The binder covers a stretch of 6-carboxy-5,6,7,8-tetrahydropterin synthase from Myxococcaceae made up of two helices and the loops beside them, with hydrophobic side chains and exposed backbone among charged residues. All structures and effects on binding described here are computed, and none is measured.

Target sequence: MHYLSLTGEFKASHAVTFPDGQREPLHTHDWWVRVWVKARALNHWDVIIDFKDLQDIIDRVCRELHDTNINEHPYFKTVNCTAERVTEYVFKQVESGLPEGVTLDRVHLRRTGGELPEAEYAHATD

Starting binder, a 72-residue minibinder: SAEARVRAEARRLSDNPFLVADLYFGASRRTGDPAVKRRYLEALVEVYERNRDEMKPSEMMYARAQEILAAQ

A model of the two together, with the target as the first chain:
Amino acid sequence: MHYLSLTGEFKASHAVTFPDGQREPLHTHDWWVRVWVKARALNHWDVIIDFKDLQDIIDRVCRELHDTNINEHPYFKTVNCTAERVTEYVFKQVESGLPEGVTLDRVHLRRTGGELPEAEYAHATD
Amino acid sequence: SAEARVRAEARRLSDNPFLVADLYFGASRRTGDPAVKRRYLEALVEVYERNRDEMKPSEMMYARAQEILAAQ
Repeated sequence: MHYLSLTGEFKASHAVTFPDGQREPLHTHDWWVRVWVKARALNHWDVIIDFKDLQDIIDRVCRELHDTNINEHPYFKTVNCTAERVTEYVFKQVESGLPEGVTLDRVHLRRTGGELPEAEYAHATD
Repeated sequence: SAEARVRAEARRLSDNPFLVADLYFGASRRTGDPAVKRRYLEALVEVYERNRDEMKPSEMMYARAQEILAAQ
């Protein structure tokens, strides 16, 4: 099994809604993601995927979120914009751009703003 | 059936067309049956087209689904 990772960045604001229904104050982070892909076999050029193609997919997803209020994104009107859910969203959008035969293994996400928890999303294993 | 369970879950998620589209895309990648895969991707395309203005951020998923359908 071969693995490859690339990174993406965006700056965006969000505010999480607490269980009592109150929303935290809106605040901005620099968001950083690392994206791992895997494949059982390499192509004729001995790579999983052209890294420019993978980087373009990651950059497109990051650009969509860059300079936005994530709470106003249509996806997040019914989904709380926690670090976990933003990581999940990034995973799902990147996965949709991958060619057949390339598997998205996981997305790791961190944010600036002190010692904030990092998030990671992958498909459930059987 | 597995397809019936996917369809039932899609109805439960109907408030968020992004979640419905993602459900069908994921199911299309997991099934080994080409006819079932086609039906999931057709359902995804239908969800996107019904919600086009809201779902523009998922344009890459939509384009991929159509590419796979055209290759069959």

The target's helices carry I57 to E64 and E88 to G97, and its main loops here run from H73 to V79 and L98 to E100. Each variant changes the binder and is compared with the incumbent, the best design so far.

## Leucine at 18

What does F18L do in the binder's second helix? It is predicted to be advantageous. Phenylalanine lies against the target's H73, P74 and Y75, while leucine keeps only P74 and Y75, and binder N16 settles against target T78. The smaller hydrophobic side chain may fit this loop more comfortably. F18L is carried forward.

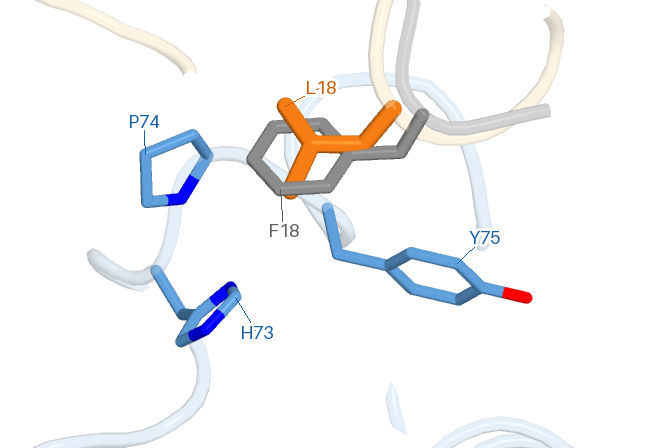
F18L beside target H73, P74 and Y75, with the old side chain gray, the new one orange and target residues blue. Here and below, any dashes link polar atoms that lie close in one sampled model; a bond that most other predictions lack is treated as absent in the text.

## Glycine at 61

How does M61G fare in the fourth helix? Predicted binding is much weaker, and the change is dropped. M61 rests on target S96, and the variant has no reliable placement on the target. Glycine probably leaves that surface uncovered and may also loosen the helix.

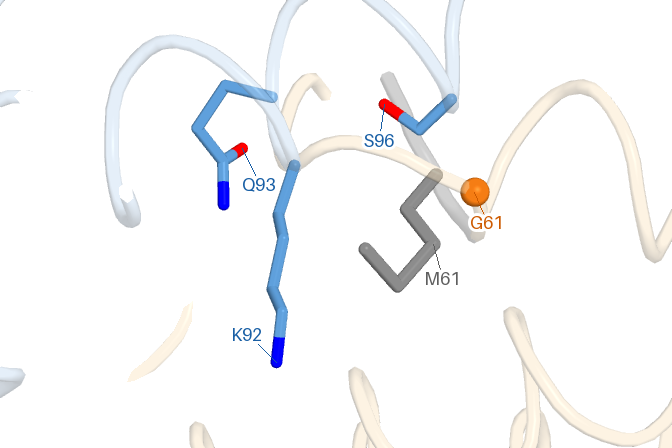
M61G laid onto the earlier pose, near target K92, Q93 and S96.

## Positions 12, 15 and 18

What comes of combining R12K, D15G and L18F? The modelled interface deteriorates, so the incumbent stays. Position 12, in the first helix, has no steady contact either way. The loop at 15 loses its backbone hydrogen bond to target K77, while F18 regains target H73. Binder N16 also packs less against target T78, and binder M60 leaves target R60. Phenylalanine's earlier showing makes it a suspect, but the changes are not separated here.

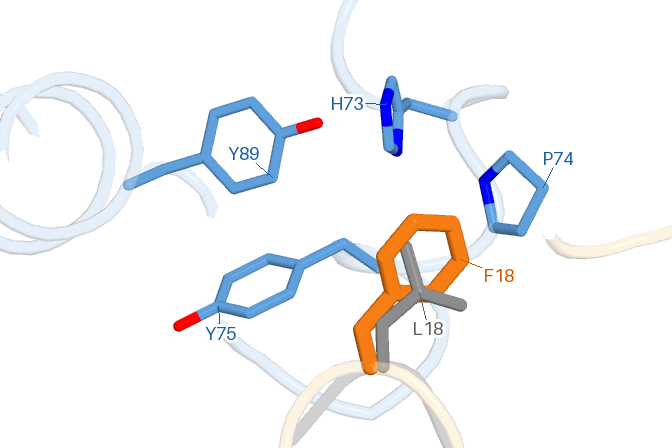
L18F with target H73, P74, Y75 and Y89.

## Serine at 60

Can the fourth helix take M60S? The change is predicted to be severely damaging and is discarded. Binder M60 nestles against the target's I57, R60 and G97, and with serine the model cannot place the binder confidently. A short, polar side chain presumably cannot fill this largely nonpolar spot.

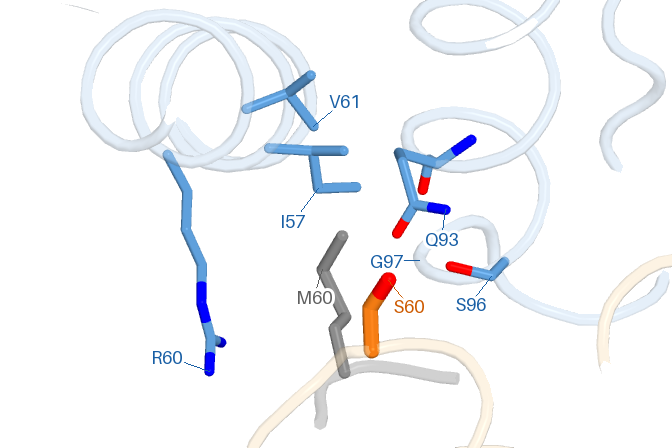
M60S laid onto the earlier pose, with target I57, R60, V61, Q93, S96 and G97.

## Positions 15, 18 and 61

What about D15A, L18E and M61Q together? Predicted binding is far weaker, and none is kept. In the incumbent, these positions meet target K77, the P74 and Y75 pair, and S96 respectively; the variant has no dependable pose. Putting a charge against proline and tyrosine is plausibly costly, though any of the changes could contribute.

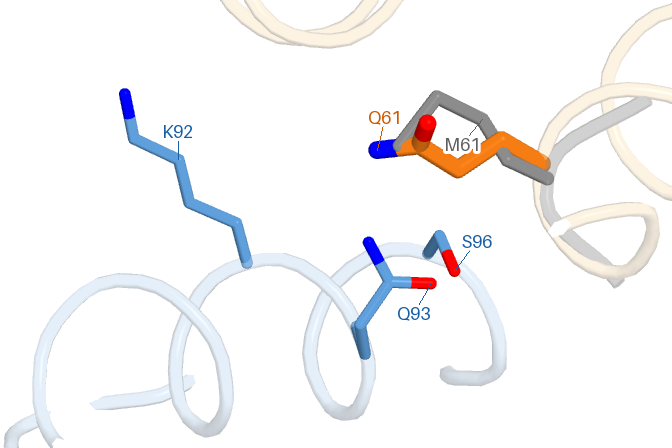
M61Q laid onto the earlier pose, near target K92, Q93 and S96.

## Glycine at 16

What happens with N16G, in the loop before the second helix? The modelled interface deteriorates sharply, leaving the incumbent in place. N16 hydrogen-bonds to the target's Y75 backbone and to T78, which it also leans on. With glycine the binding position becomes uncertain, suggesting that the asparagine's amide anchors this end of the binder.

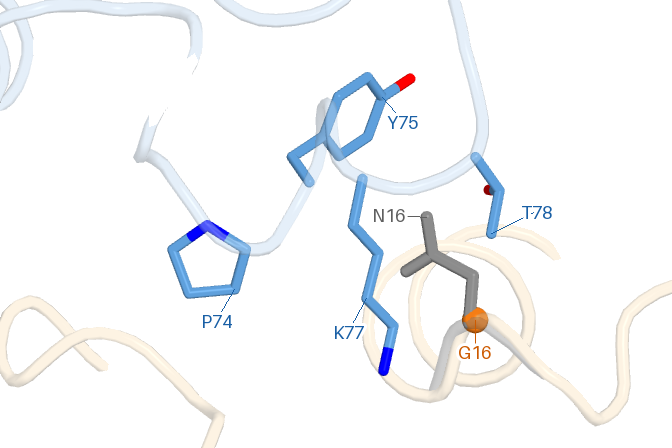
N16G laid onto the earlier pose, with target P74, Y75, K77 and T78.

## Positions 19, 29 and 54

How do L19M, R29M and E54D work as a set? They are predicted to be highly damaging and are set aside. In the second helix, L19 touches target Y75 and R29 lies along target E95; in the third, E54 meets target P74 and forms a salt bridge with K77. The variant yields no trustworthy pose. Removing a positive charge and shortening an acid could both matter, but the cause is unresolved.

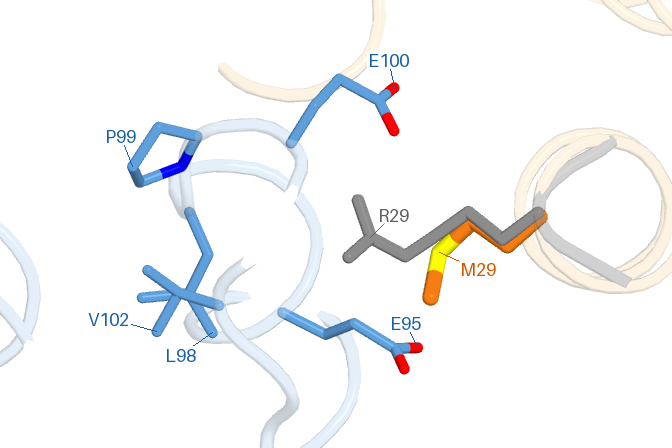
R29M laid onto the earlier pose, with target E95, L98, P99, E100 and V102.

## Positions 25, 58 and 61

Where does combining F25M, S58Y and M61G lead? Predicted binding is much stronger, and this becomes the incumbent. M25, in the second helix, keeps phenylalanine's contact with target S96. At loop position 58, serine only grazes target Q93, whereas tyrosine rests on S96, which G61 now scarcely reaches. Binder R29 gains a salt bridge with target E100, while binder R64 and I68 settle on target L98 and E100 respectively.

Since M61G alone is damaging, context matters. Tyrosine may take over the methionine's role, with glycine making room, but no single change can be credited.

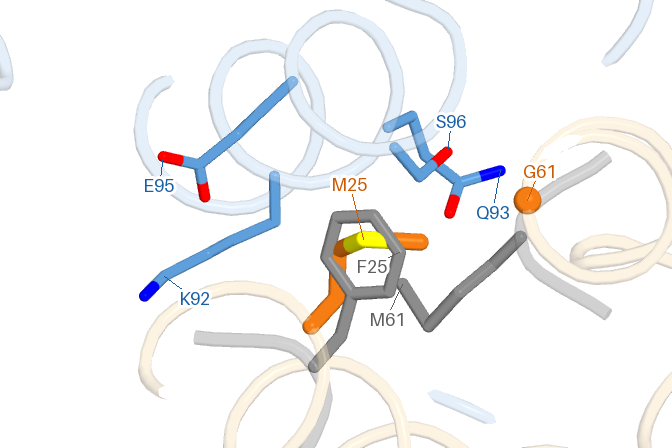
M61G and F25M with target K92, Q93, E95 and S96.

## Serine at 22

What is the effect of D22S in the second helix? The modelled interface improves, and the change is kept. Both side chains touch target K92, so the contacts do not explain the gain. Aspartate's salt bridge to K92 in the starting design is already absent from the incumbent, and a small neutral residue may be easier to bury.

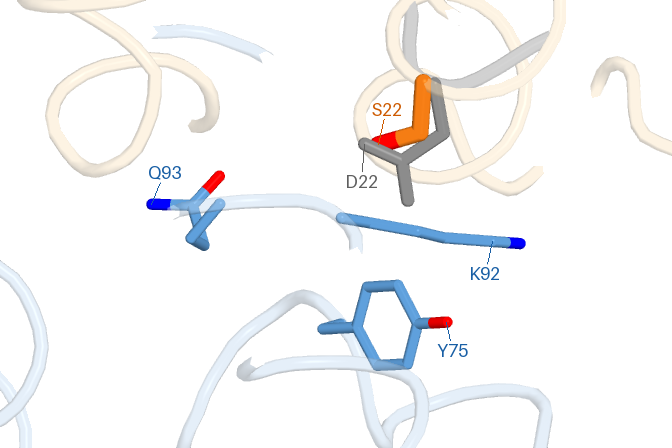
D22S near target Y75, K92 and Q93.

## Histidine at 58

Can Y58H supply a different ring in this loop? It is predicted to be very damaging and is not retained. Histidine leaves target S96 for target H73 and E64, hydrogen-bonding to the latter. Other contacts appear, but binder R29, R30 and P57 lose their packing against target E95, H123 and H73 respectively. Covering S96 seems to be worth more than the new hydrogen bond.

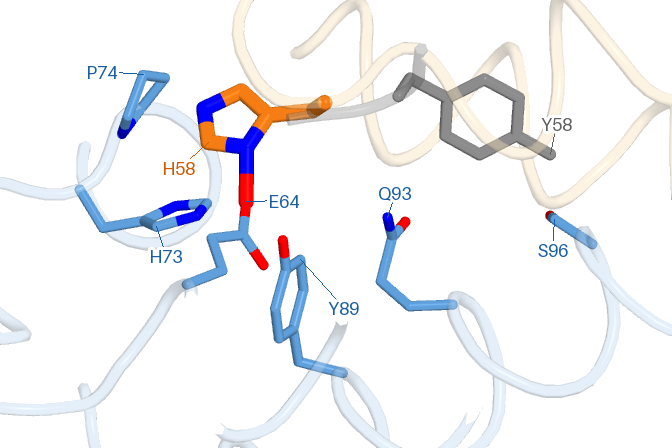
Y58H with target E64, H73, P74, Y89, Q93 and S96.

## Phenylalanine at 18

How does L18F alone behave in the present incumbent? Predicted binding is weaker, so leucine stays. The ring keeps target Y75 and reaches H73, Y89 and Q93, but gives up P74. Touching more residues evidently need not mean a better fit.

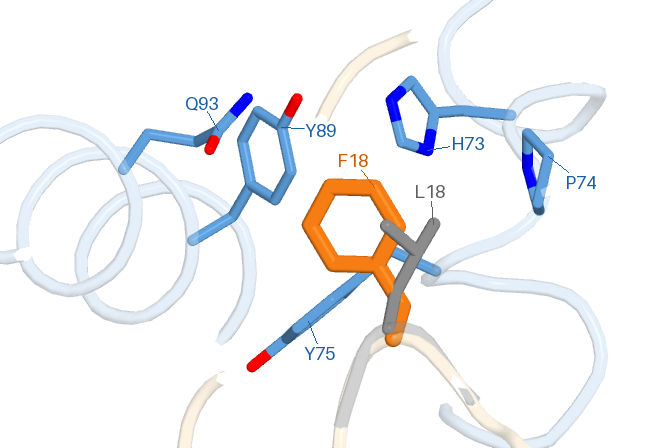
L18F among target H73, P74, Y75, Y89 and Q93.

## Positions 25, 29 and 57

What follows from M25K, R29K and P57A? The modelled interface deteriorates greatly, and the set is dropped. K25 trades packing on target S96 for hydrogen bonds to the backbone of E95, S96 and L98. R29 had held target E95, L98 and E100, but K29 bonds only to the V102 backbone. Loop residue 57 moves from target H73 to E64. The whole binder shifts, breaking the bonds from its D15 and N16 to target K77 and Y75. Lysine may be unable to reproduce arginine's network, though the blame cannot be divided.

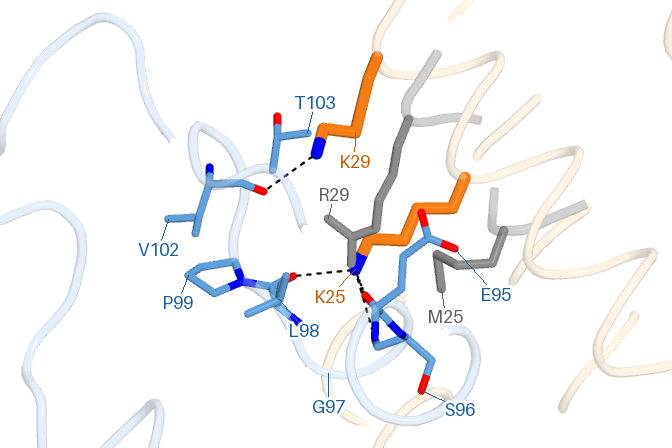
R29K and M25K with target E95, S96, G97, L98, P99, V102 and T103.

## Valine at 18

Does L18V suit the target loop? It is predicted to be damaging, and the incumbent holds. Valine keeps target Y75 but loses P74, which binder P57 now touches, and binder N16 packs less against target T78. Valine is probably too short to span both rings.

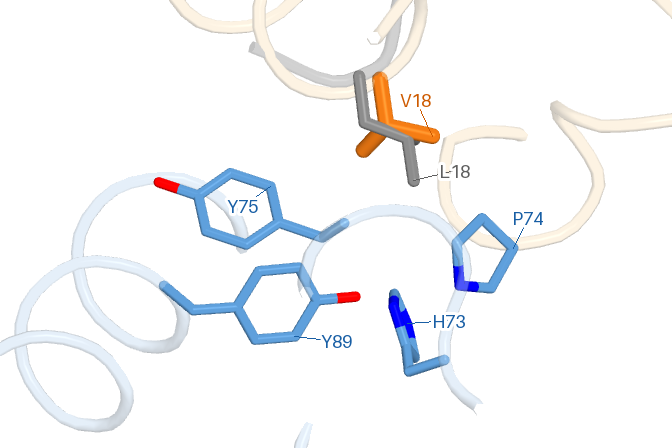
L18V beside target H73, P74, Y75 and Y89.

## Alanine at 18

And L18A? Predicted binding is far weaker, so it too is dropped. Alanine also retains only target Y75. Binder E54 picks up target P74 and binder R30 bonds to target H123, but binder R29 loses its packing on target E95. The steeper decline than with valine fits a need for hydrophobic bulk here.

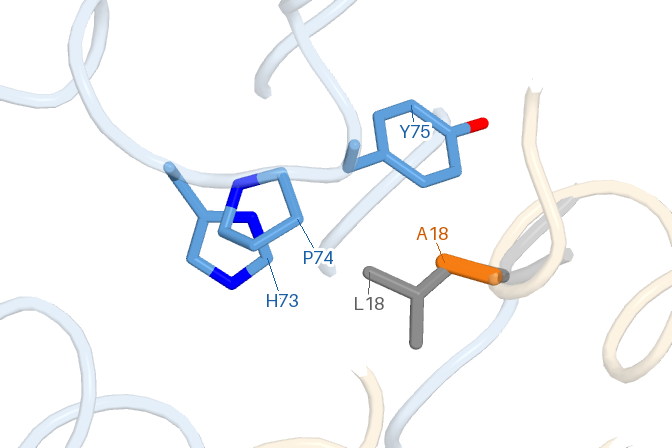
L18A beside target H73, P74 and Y75.

## Tryptophan at 22

What does S22W bring? The modelled interface deteriorates, and serine remains. Serine touches only target K92, while tryptophan also spreads over Y75, Y89 and Q93, hydrogen-bonding to Q93. However, binder D15 and N16 lose their bonds to target K77 and Y75, and binder L18 leaves target P74. The large ring appears to wedge these neighbours away.

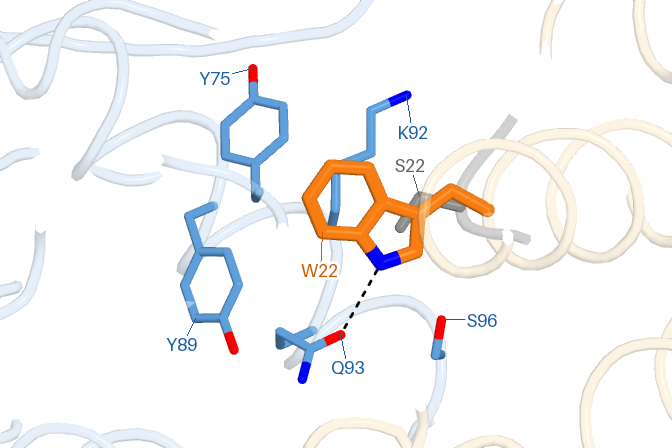
S22W among target Y75, Y89, K92, Q93 and S96.

## Alanine at 68

How does I68A play out, late in the fourth helix? It is predicted to be damaging and is not adopted. Isoleucine lies against target E100, which alanine hardly reaches. Despite new contacts elsewhere, binder R29 loses packing on target E95 and L98, and binder R30 on target H123. Isoleucine may brace this edge of the interface.

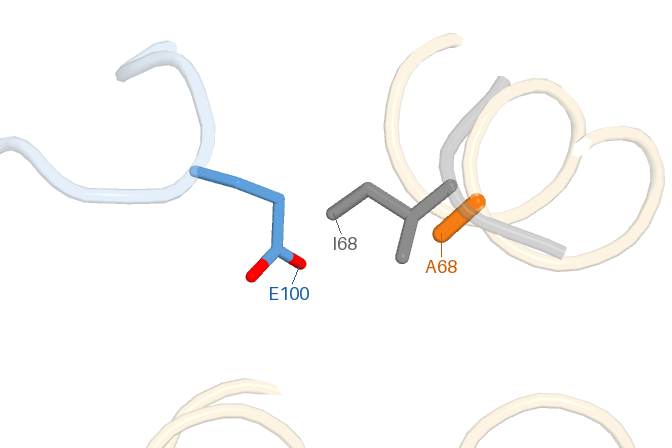
I68A next to target E100.

## What the target wants

The best design carries F18L, D22S, F25M, S58Y and M61G. Its predicted binding is far stronger than the starting design's, and its interface is modelled with confidence.

Final binder: SAEARVRAEARRLSDNPLLVASLYMGASRRTGDPAVKRRYLEALVEVYERNRDEMKPYEMGYARAQEILAAQ

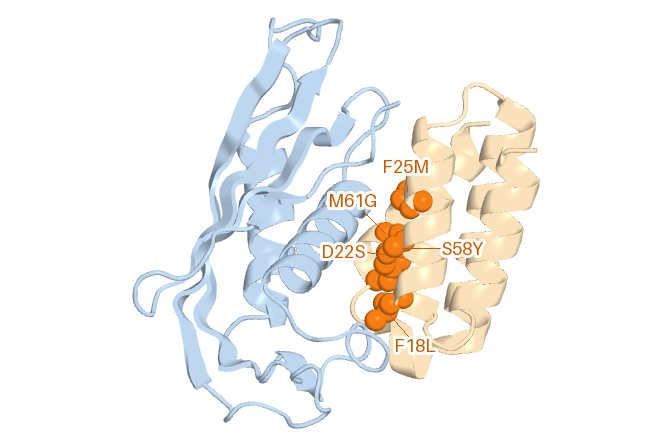
The final complex, with the target pale blue, the binder pale orange and side chains that differ from the start as orange spheres.

At the target's Y75 loop, the predictions favor a hydrogen-bonding asparagine at binder position 16 and a medium hydrophobic residue at 18, where leucine outperforms phenylalanine, valine and alanine. Facing target K92, position 22 does best small and neutral.

They also favor methionine at binder position 60, against target I57, R60 and G97, and cover for target S96, supplied by M25 and Y58. Glycine at 61 succeeds only in their company. Near target E100, isoleucine at 68 is preferred to alanine, and binder R29 looks worth keeping, although it is never changed alone.

The predictions argue against stripping the side chains at 16 and 60, placing histidine at 58, and adding bulk that wins new contacts while displacing those at the target's Y75 loop.